User: The target is the signal recognition particle 19 kDa protein from Candidatus Bathyarchaeota archaeon.

Target sequence: MRRRDEIVLWPAYFDLTKTRSQGRRVPKKLAKANPSVDDIAKALQSLNVPHRIVPDAAYPRIPYERKGMILVKKVMPKNKFIKEVAAKIESSRSISGARKT

Starting nanobody, numbered sequentially along the chain: QVQLVESGGGLVQAGGSLRLSCAASRRSLDYAQMAWFRQAPGKEREFVAKISWDGSSTTYGDSVKGRFTISRDKGKNTVYLQMDSLKPEDTAVYYCAAAEWYYNDNSESEFDYWGQGTQVTVSS

Backbone model:
């Protein structure tokens, strides 16, 4: 059972390949094609936000996609937080790509 | 139900090396933050090292920094502690610990699962 101060982040929230009705919750310019819980967790780690990876969870709107979810301690309003996480995912990709390691 | 099993402890001379291993019995810990703590006789349990779920972030206690190395395979539930340049003051029971929640804190209270410990004895 999820505690009241916890929120769920689903990969679909950040997924460029999904429509908003399919669960995307950020503008396409902040979205990534086929994001993973790994991508989200690395962003949360960089933001120093407590989180827990649940790798086997299925998003209810797409129950055959078992891409996992992440539980997060709520630190700000959810819609603003989701955009902050999306921006960090994109920033981390840019840094990683520039290093080419 | 959840078991962490340490191995690799023993007796070693000062200046020597040991490698500890810790394996978790549950797949749910493949994404856990893993750590080593130690407790010498008559002392409080002391943080030694921790590693993030993917191995990309490591933290060490001041007394072991530069001598000990924590590692793991990405997304695996096995963690290692390479202990080099061992000193008699490193003598302790070494405990493996795991937390499903990532916190940027080295307190033992942040870890939910603990092993039984393995004895490391460093003779002078």
């Amino acid at each position: 059972m999820r505690r009241r101060d916890e929120i769920v982040l689903w990969p679909a929230y950040f997924d460029l390949t999904k429509t908003r009705s399919q669960g995307r919750r950020v503008p396409k310019k902040l979205a990534k094609a086929n994001p993973s819980v790994d991508d989200i967790a690395k962003a949360l780690q960089s933001l120093n936000v407590p989180h827990r990876i649940v790798p086997d969870a299925a998003y209810p709107r797409i129950p055959y996609e078992r891409k996992g979810m992440i539980l997060v301690k709520k630190v700000m309003p959810k819609n603003k937080f989701i955009k902050e996480v999306a921006a960090k995912i994109e920033s981390s990709r840019s840094i990683s790509g520039a290093r080419k390691t | 139900q959840v078991q962490l099993v340490e191995s690799g402890g023993g007796l070693v001379q000062a200046g020597g090396s040991l490698r500890l291993s810790c394996a978790a019995s549950r797949r749910s810990l493949d994404y856990a933050q893993m750590a080593w703590f130690r407790q010498a006789p008559g002392k409080e349990r002391e943080f030694v090292a921790k590693i993030s779920w993917d191995g990309s972030s490591t933290t060490y206690g001041d007394s072991v920094k530069g001598r000990f190395t924590i590692s793991r395979d990405k997304g695996k539930n096995t963690v290692y502690l390479q202990m080099d340049s061992l000193k008699p003051e490193d003598t302790a029971v070494y405990y493996c610990a795991a937390a499903e929640w990532y916190y940027n804190d080295n307190s033992e209270s942040e870890f939910d699962y603990w092993g039984q410990g393995t004895q490391v004895t460093v003779s002078s």

All structures and binding effects discussed here are computed predictions, not measurements.

The first variant is Y31→W + D54→Y + Y102→R. Binder Y31 rests against target I53 and P55, and binder D54 grazes target K42. Binder Y102 lies against target Q45 and H51, with a backbone-to-backbone hydrogen bond to the latter. What happens?

Advisor: The variant is predicted to weaken binding greatly, so the starting design remains the template. It has no reliable placement on the target. Trading the ring at 102 for a flexible, charged side chain may cost packing, but the mutations cannot be judged separately.

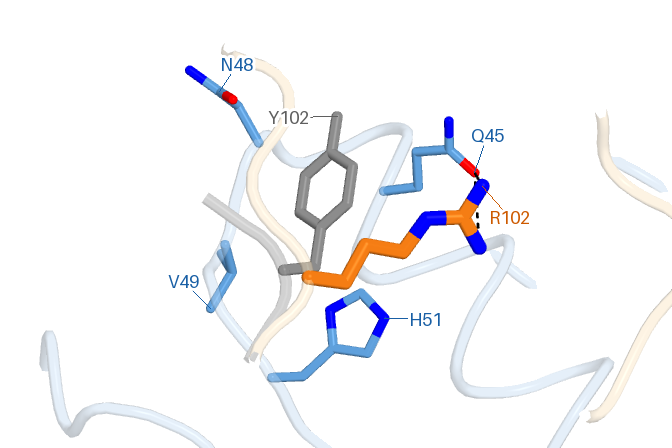
Y102→R near target Q45 and H51, with the old side chain gray, the new one orange and target residues blue. Only one of the repeated predictions is pictured each time, with dashes for its possible hydrogen bonds; the text counts only contacts that most of the models share.

User: What about R27→N + Y31→M + E100→D? In CDR1, R27 has no lasting contact and Y31 meets target I53 and P55. E100, in CDR3, forms a salt bridge with target R52.

Advisor: Predicted binding is far weaker, and the bound arrangement is uncertain. Aspartate keeps the charge with less reach, while methionine lacks tyrosine's flat ring. Either could loosen the fit.

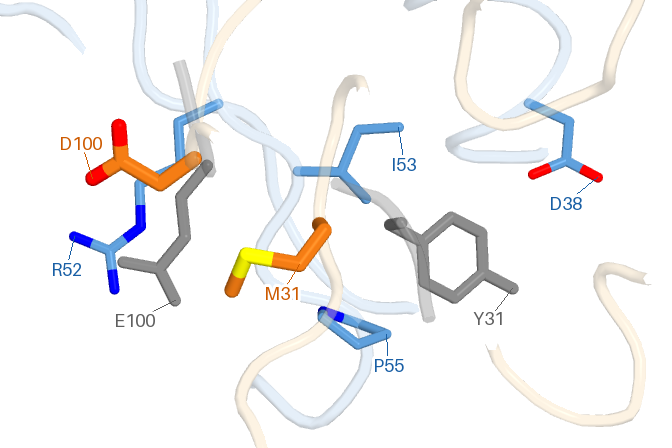
E100→D and Y31→M, overlaid on the template's pose, near target R52, I53 and P55.

User: And W53→Y + Y102→G + N104→P? W53, in CDR2, touches target D38 and I53. In CDR3, Y102 meets target Q45 and H51, and N104 hydrogen-bonds to target N48.

Advisor: This is predicted to weaken binding sharply, with no dependable pose to inspect. One suspect is glycine, which removes the ring at 102 and may loosen the backbone that pairs with target H51.

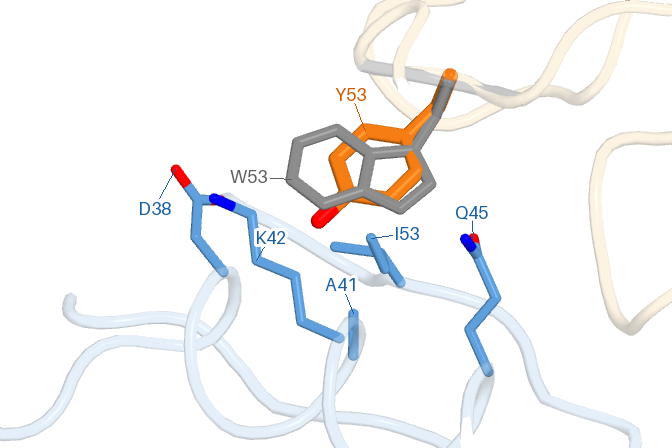
W53→Y, overlaid on the template's pose, near target D38, A41 and I53.

User: How does Y31→S + D54→M + W101→L fare? Binder Y31 contacts target I53 and P55, and binder D54 brushes target K42. W101, in CDR3, nestles among target E6, P50, H51, R52, L71, V72 and K73.

Advisor: Binding is expected to weaken greatly. The new contacts are unresolved, but leucine seems too small to cover the broad patch beneath tryptophan. Losing the ring at 31 may add to the cost.

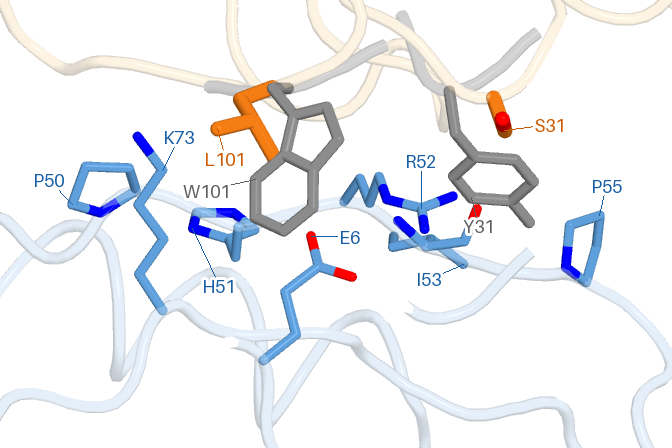
W101→L and Y31→S near target P50, H51, R52, I53 and P55.

User: Consider R27→P + S57→K + Y102→F. Binder R27 has no regular partner, S57 in CDR2 just reaches target Q45, and binder Y102 lies along target Q45 and H51.

Advisor: Predicted binding is essentially unchanged, and the template stays. Binder F102 keeps the packing and backbone hydrogen bond, suggesting that the hydroxyl is dispensable. Binder K57 only skims target Q45 and N48, and binder P27 stays unengaged.

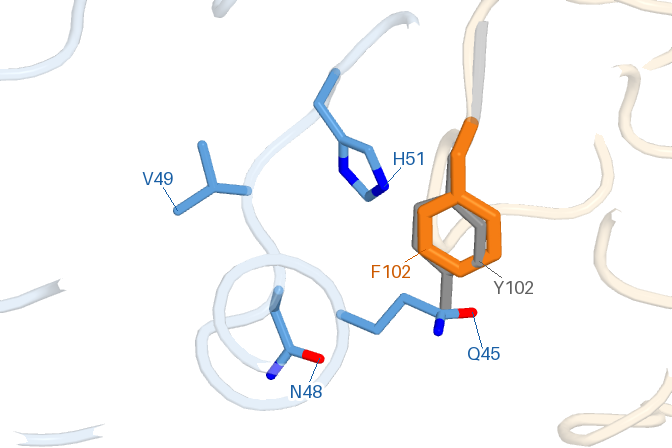
Y102→F beside target Q45, N48, V49 and H51.

User: What of R27→S + Y31→D + Y102→I? Binder R27 is free of lasting contacts, while the two tyrosines cover target I53 and P55, and target Q45 and H51, respectively.

Advisor: Together they are predicted to weaken binding severely. No clear pose emerges. A charge at 31 probably suits its nonpolar neighbors poorly, and branched isoleucine may be an awkward substitute for a flat ring.

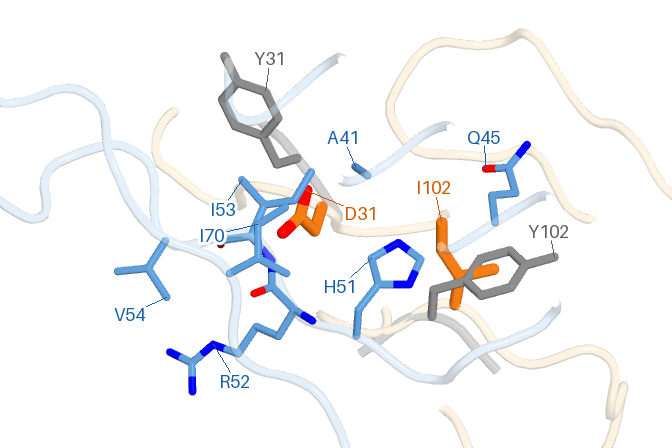
Y102→I and Y31→D, overlaid on the template's pose, near target Q45, H51 and I53.

User: And R27→Y + Y31→V + S56→A? Of these binder residues, only Y31 consistently touches the target, at I53 and P55.

Advisor: Much weaker binding is predicted, without a trustworthy pose. Since the other positions have no contacts to lose, Y31→V is the likeliest cause, though it is not isolated. A small hydrophobic side chain may not be enough there.

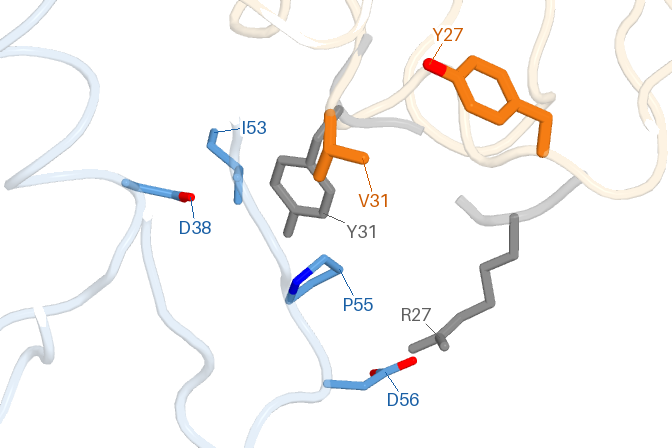
Y31→V and R27→Y, overlaid on the template's pose, near target I53, P55 and D56.

User: Next is W53→Y + T58→Q + N104→P. Binder W53 leans on target D38 and I53, binder T58 has no stable contact, and binder N104 hydrogen-bonds to target N48.

Advisor: This is predicted to strengthen binding, and all three mutations enter the template. Binder Y53 hydrogen-bonds to target D38 while still touching I53. Binder P104 gives up the hydrogen bond but sits against target N48 and P50, and binder Q58 finds no partner. Tyrosine plausibly suits a site with both acidic and nonpolar parts, and proline may stiffen CDR3. The earlier variant sharing W53→Y + N104→P therefore probably suffers from its Y102→G.

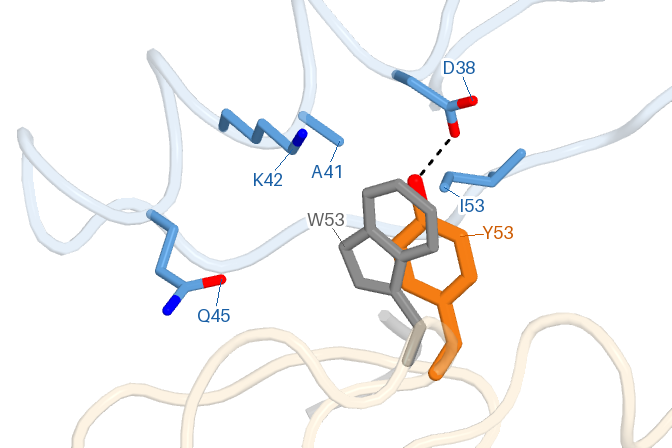
W53→Y among target D38, A41, K42 and I53.

User: What does E100→Y + Y103→W + P104→H do? Binder E100 pairs with target R52, binder Y103 rests on target P50, and binder P104 meets target N48 and P50.

Advisor: It is predicted to weaken binding greatly. Binder Y100 loses the salt bridge and hardly reaches target H51 and R52. Binder W103 touches target P50 and K73, and binder H104 hydrogen-bonds to target N48, but the bond from binder Y53 to target D38 disappears. The bulkier loop may shift the whole nanobody.

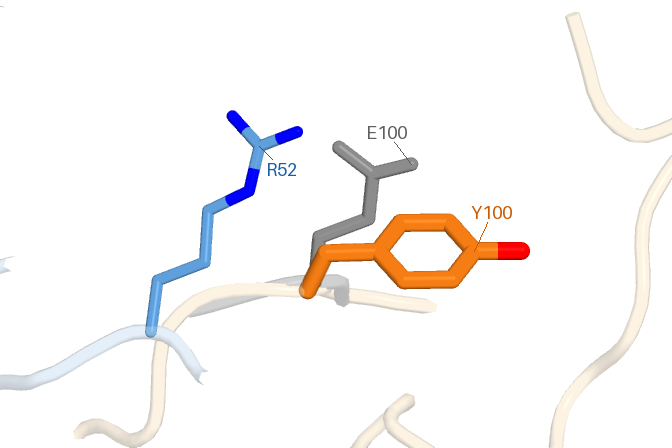
E100→Y beside target R52.

User: How about Y53→L + Y103→F + P104→G? Binder Y53 bonds to target D38 and touches I53. Binder Y103 and P104 share target P50, and the binder's proline also meets target N48.

Advisor: Modelled binding weakens sharply, and the nanobody has no settled position. Leucine cannot supply the hydrogen bond, and glycine may make CDR3 too flexible, but their shares of the loss are unknown.

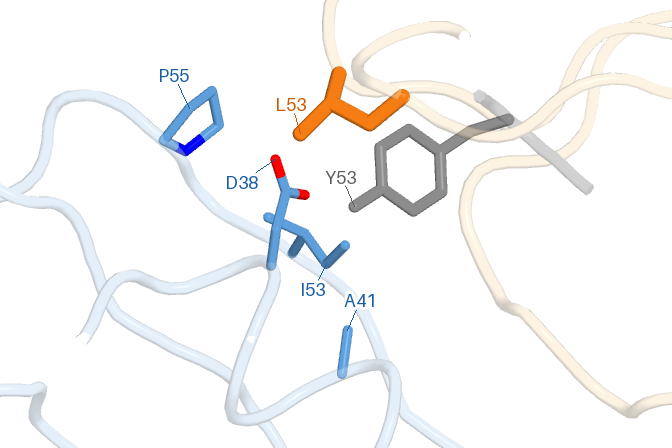
Y53→L near target D38, A41, I53 and P55.

User: Take S57→R + W101→F + Y102→P. Binder S57 now hydrogen-bonds to target Q45, binder W101 fills its broad patch, and binder Y102 pairs backbones with target H51.

Advisor: The prediction is far weaker binding, with no reliable complex. Proline lacks a backbone NH and could disrupt the pairing, while phenylalanine offers less surface than tryptophan.

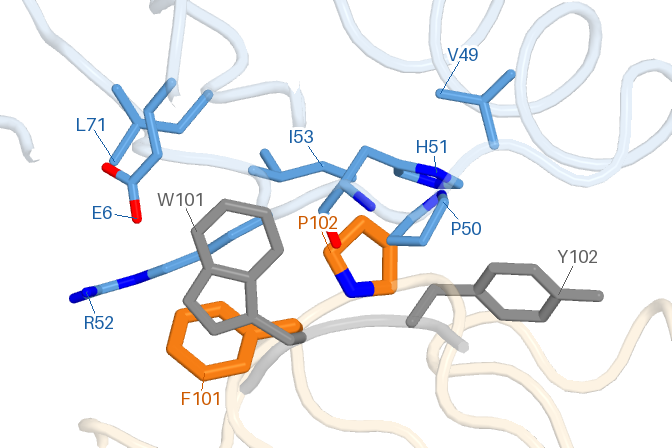
W101→F and Y102→P, overlaid on the template's pose, near target P50, H51, R52 and L71.

User: What about S52→Y + E100→R + S107→P? S52, in CDR2, grazes target Q45. Binder E100 has its salt bridge to target R52, and binder S107 has no persistent contact.

Advisor: Binding is predicted to strengthen, making this the template. Binder Y52 lies against target K42, Q45 and H51, and hydrogen-bonds to H51 and the backbone of target A41. Binder Y53 gains packing against target D38, while binder P107 remains unengaged. Binder R100 touches target R52 despite their like charges. The new tyrosine may fill unused space well enough to outweigh that repulsion, although no mutation here is tested alone.

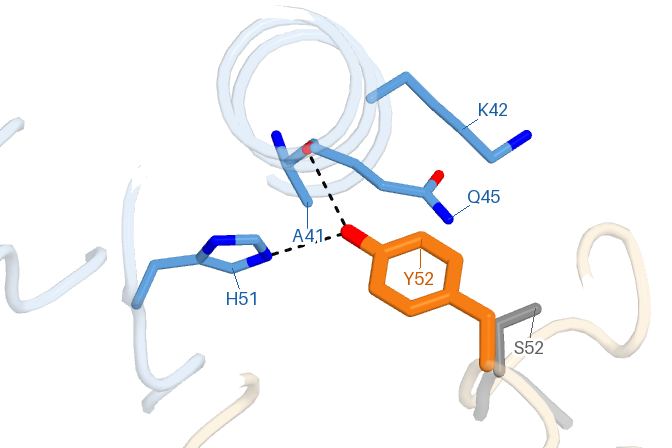
S52→Y among target A41, K42, Q45 and H51.

User: And Y53→T alone? The tyrosine contacts target D38, A41 and I53, hydrogen-bonding to D38.

Advisor: That is predicted to weaken binding. Binder T53 only brushes target I53, apparently too short to replace the ring and its distant hydroxyl. Renewed contact between binder P104 and target P50 does not make up the difference.

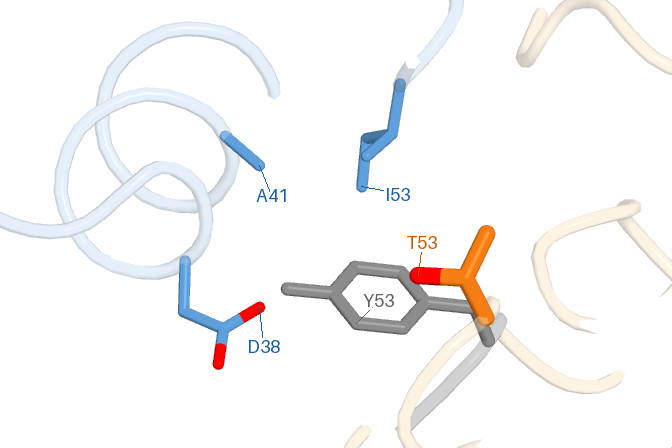
Y53→T near target D38, A41 and I53.

User: What follows from Y53→D + S56→T + Y102→I? Binder Y53 bonds to target D38, binder S56 skims target K42 and Q45, and binder Y102 lines target Q45 and H51.

Advisor: A large weakening is predicted, and the contacts cannot be assigned. Aspartate at 53 would probably repel target D38, and isoleucine again removes the ring at 102.

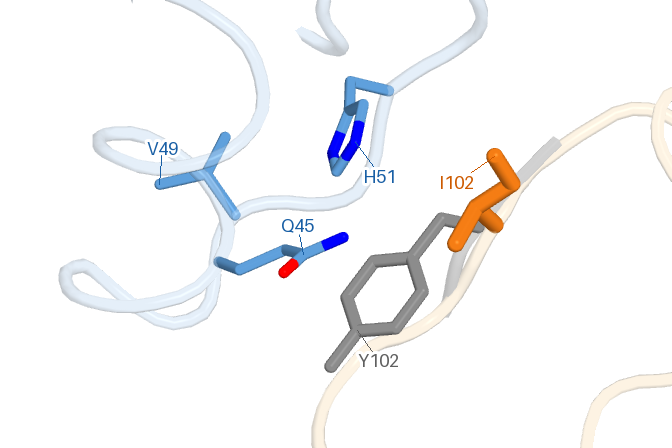
Y102→I beside target Q45, V49 and H51.

User: Consider Y52→L + Y102→F + Y103→M. Binder Y52 hydrogen-bonds to target A41 and H51, binder Y102 meets target Q45 and H51, and binder Y103 covers target P50.

Advisor: These are predicted to weaken binding greatly. Binder F102 and M103 preserve their positions' contacts, but binder L52 scarcely reaches target Q45. Binder Y53 also loses packing against target D38 and A41, and binder S57 loses its bond to target Q45. This points to Y52 as a support for the surrounding CDR2 contacts.

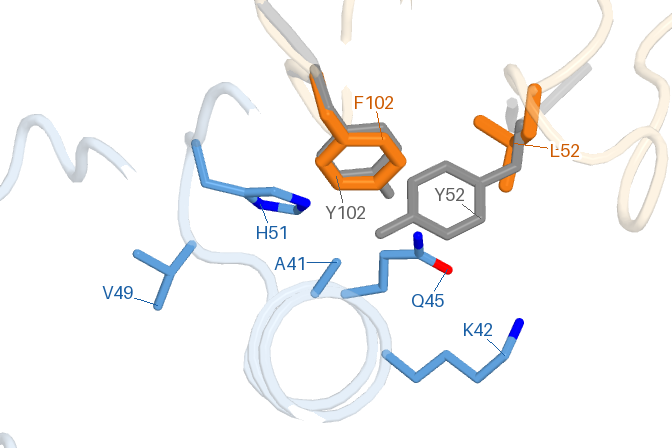
Y102→F and Y52→L near target A41, K42, Q45 and H51.

User: What does W101→L do by itself? The tryptophan spans target E6, P50 to R52, and L71 to K73.

Advisor: This one mutation is predicted to weaken binding severely. Leucine retains only target P50 and H51, and binder R100 no longer rests against target R52. The large indole ring seems necessary to reach across these neighboring strands.

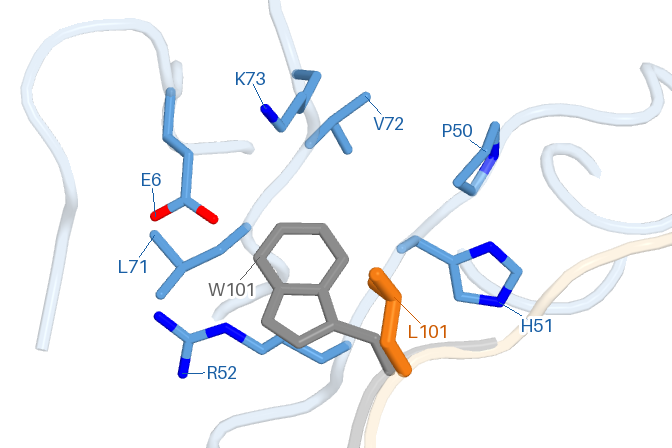
W101→L amid target E6, P50 to R52, and L71 to K73.

User: And S57→D? The serine hydrogen-bonds to target Q45.

Advisor: Predicted binding stays about level, so the template keeps serine. Aspartate also bonds to target Q45, and its charge brings no apparent benefit.

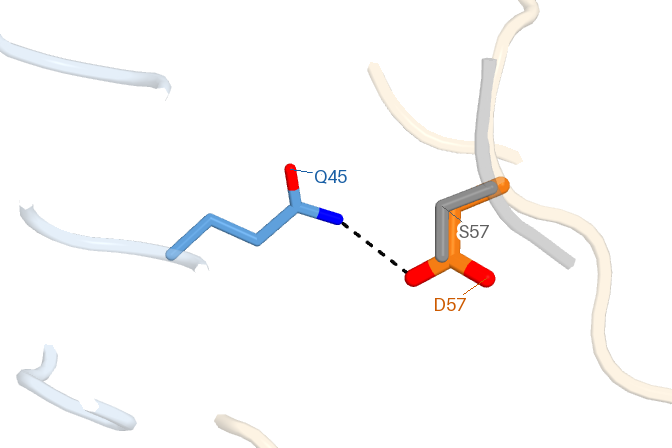
S57→D beside target Q45.

User: What about S57→T, at that same contact with target Q45?

Advisor: Little change in binding is expected, and serine stays. Threonine preserves the hydrogen bond. Given the earlier tolerance of lysine, this position appears permissive.

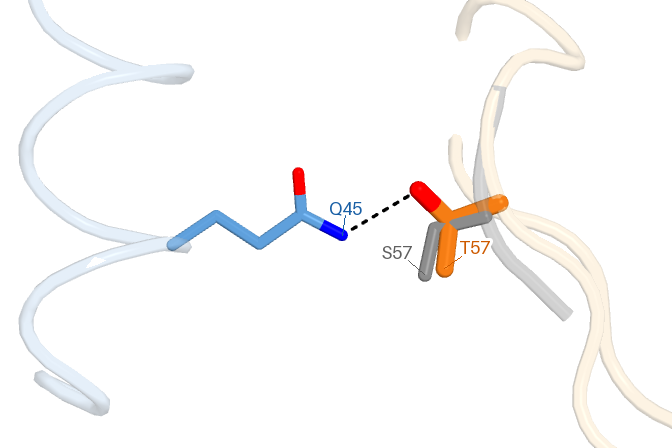
S57→T beside target Q45.

User: How does E110→H fare? This CDR3 glutamate has no sustained contact with the target.

Advisor: It is predicted to strengthen binding and joins the template. Histidine makes no sustained contact either, so the contacts do not explain the gain.

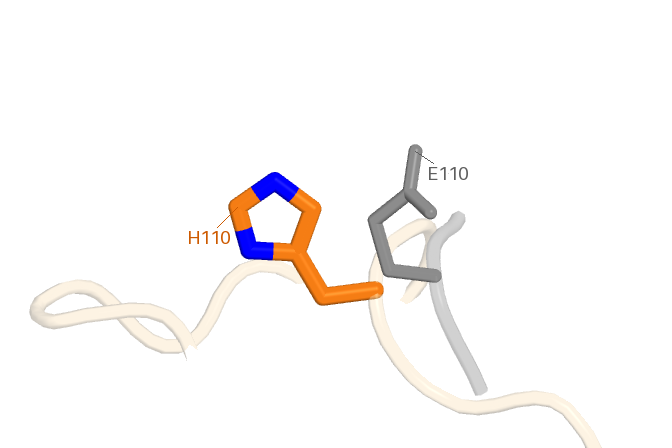
E110→H, with no target residue near enough to show.

User: Which design is best overall?

Advisor: The current template, carrying S52→Y + W53→Y + T58→Q + E100→R + N104→P + S107→P + E110→H, is predicted to bind far more strongly than the starting nanobody.

Its sequence is: QVQLVESGGGLVQAGGSLRLSCAASRRSLDYAQMAWFRQAPGKEREFVAKIYYDGSSQTYGDSVKGRFTISRDKGKNTVYLQMDSLKPEDTAVYYCAAARWYYPDNPESHFDYWGQGTQVTVSS

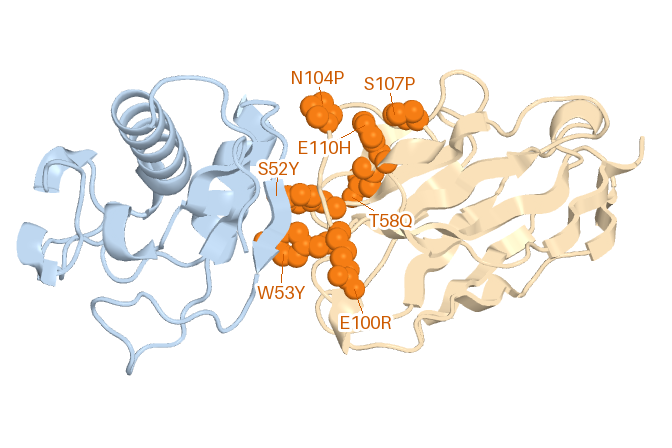
The whole final complex, with the target pale blue, the binder pale orange and side chains that differ from the start as orange spheres.

User: What does this target want from a binder?

Advisor: The predictions favor aromatic side chains spread over the target's H51 to I53 strand, its flanking prolines and the helix from D38 to Q45. Single mutations give the clearest support to binder W101, for broad coverage, and binder Y53, for packing combined with a hydrogen bond to target D38.

Combined mutations suggest keeping tyrosine at binder 52 to link the helix and strand, and at 31 to cover target I53 and P55. Binder 102 appears to suit tyrosine or phenylalanine, with its backbone bond to target H51 intact.

Around this core, binder Y103 and P104 rest on target P50 and N48, respectively. In the final model, binder D54 forms a salt bridge with target K42, and framework K74 forms one with target D38. Binder 57 accepts several polar residues, and a salt bridge from binder 100 appears optional. Binder H110 is favored for reasons that remain unclear.

The predictions argue against shrinking binder 53 or 101 and, less directly, against replacing the rings at 31, 52 or 102 with nonaromatic side chains, even hydrophobic ones.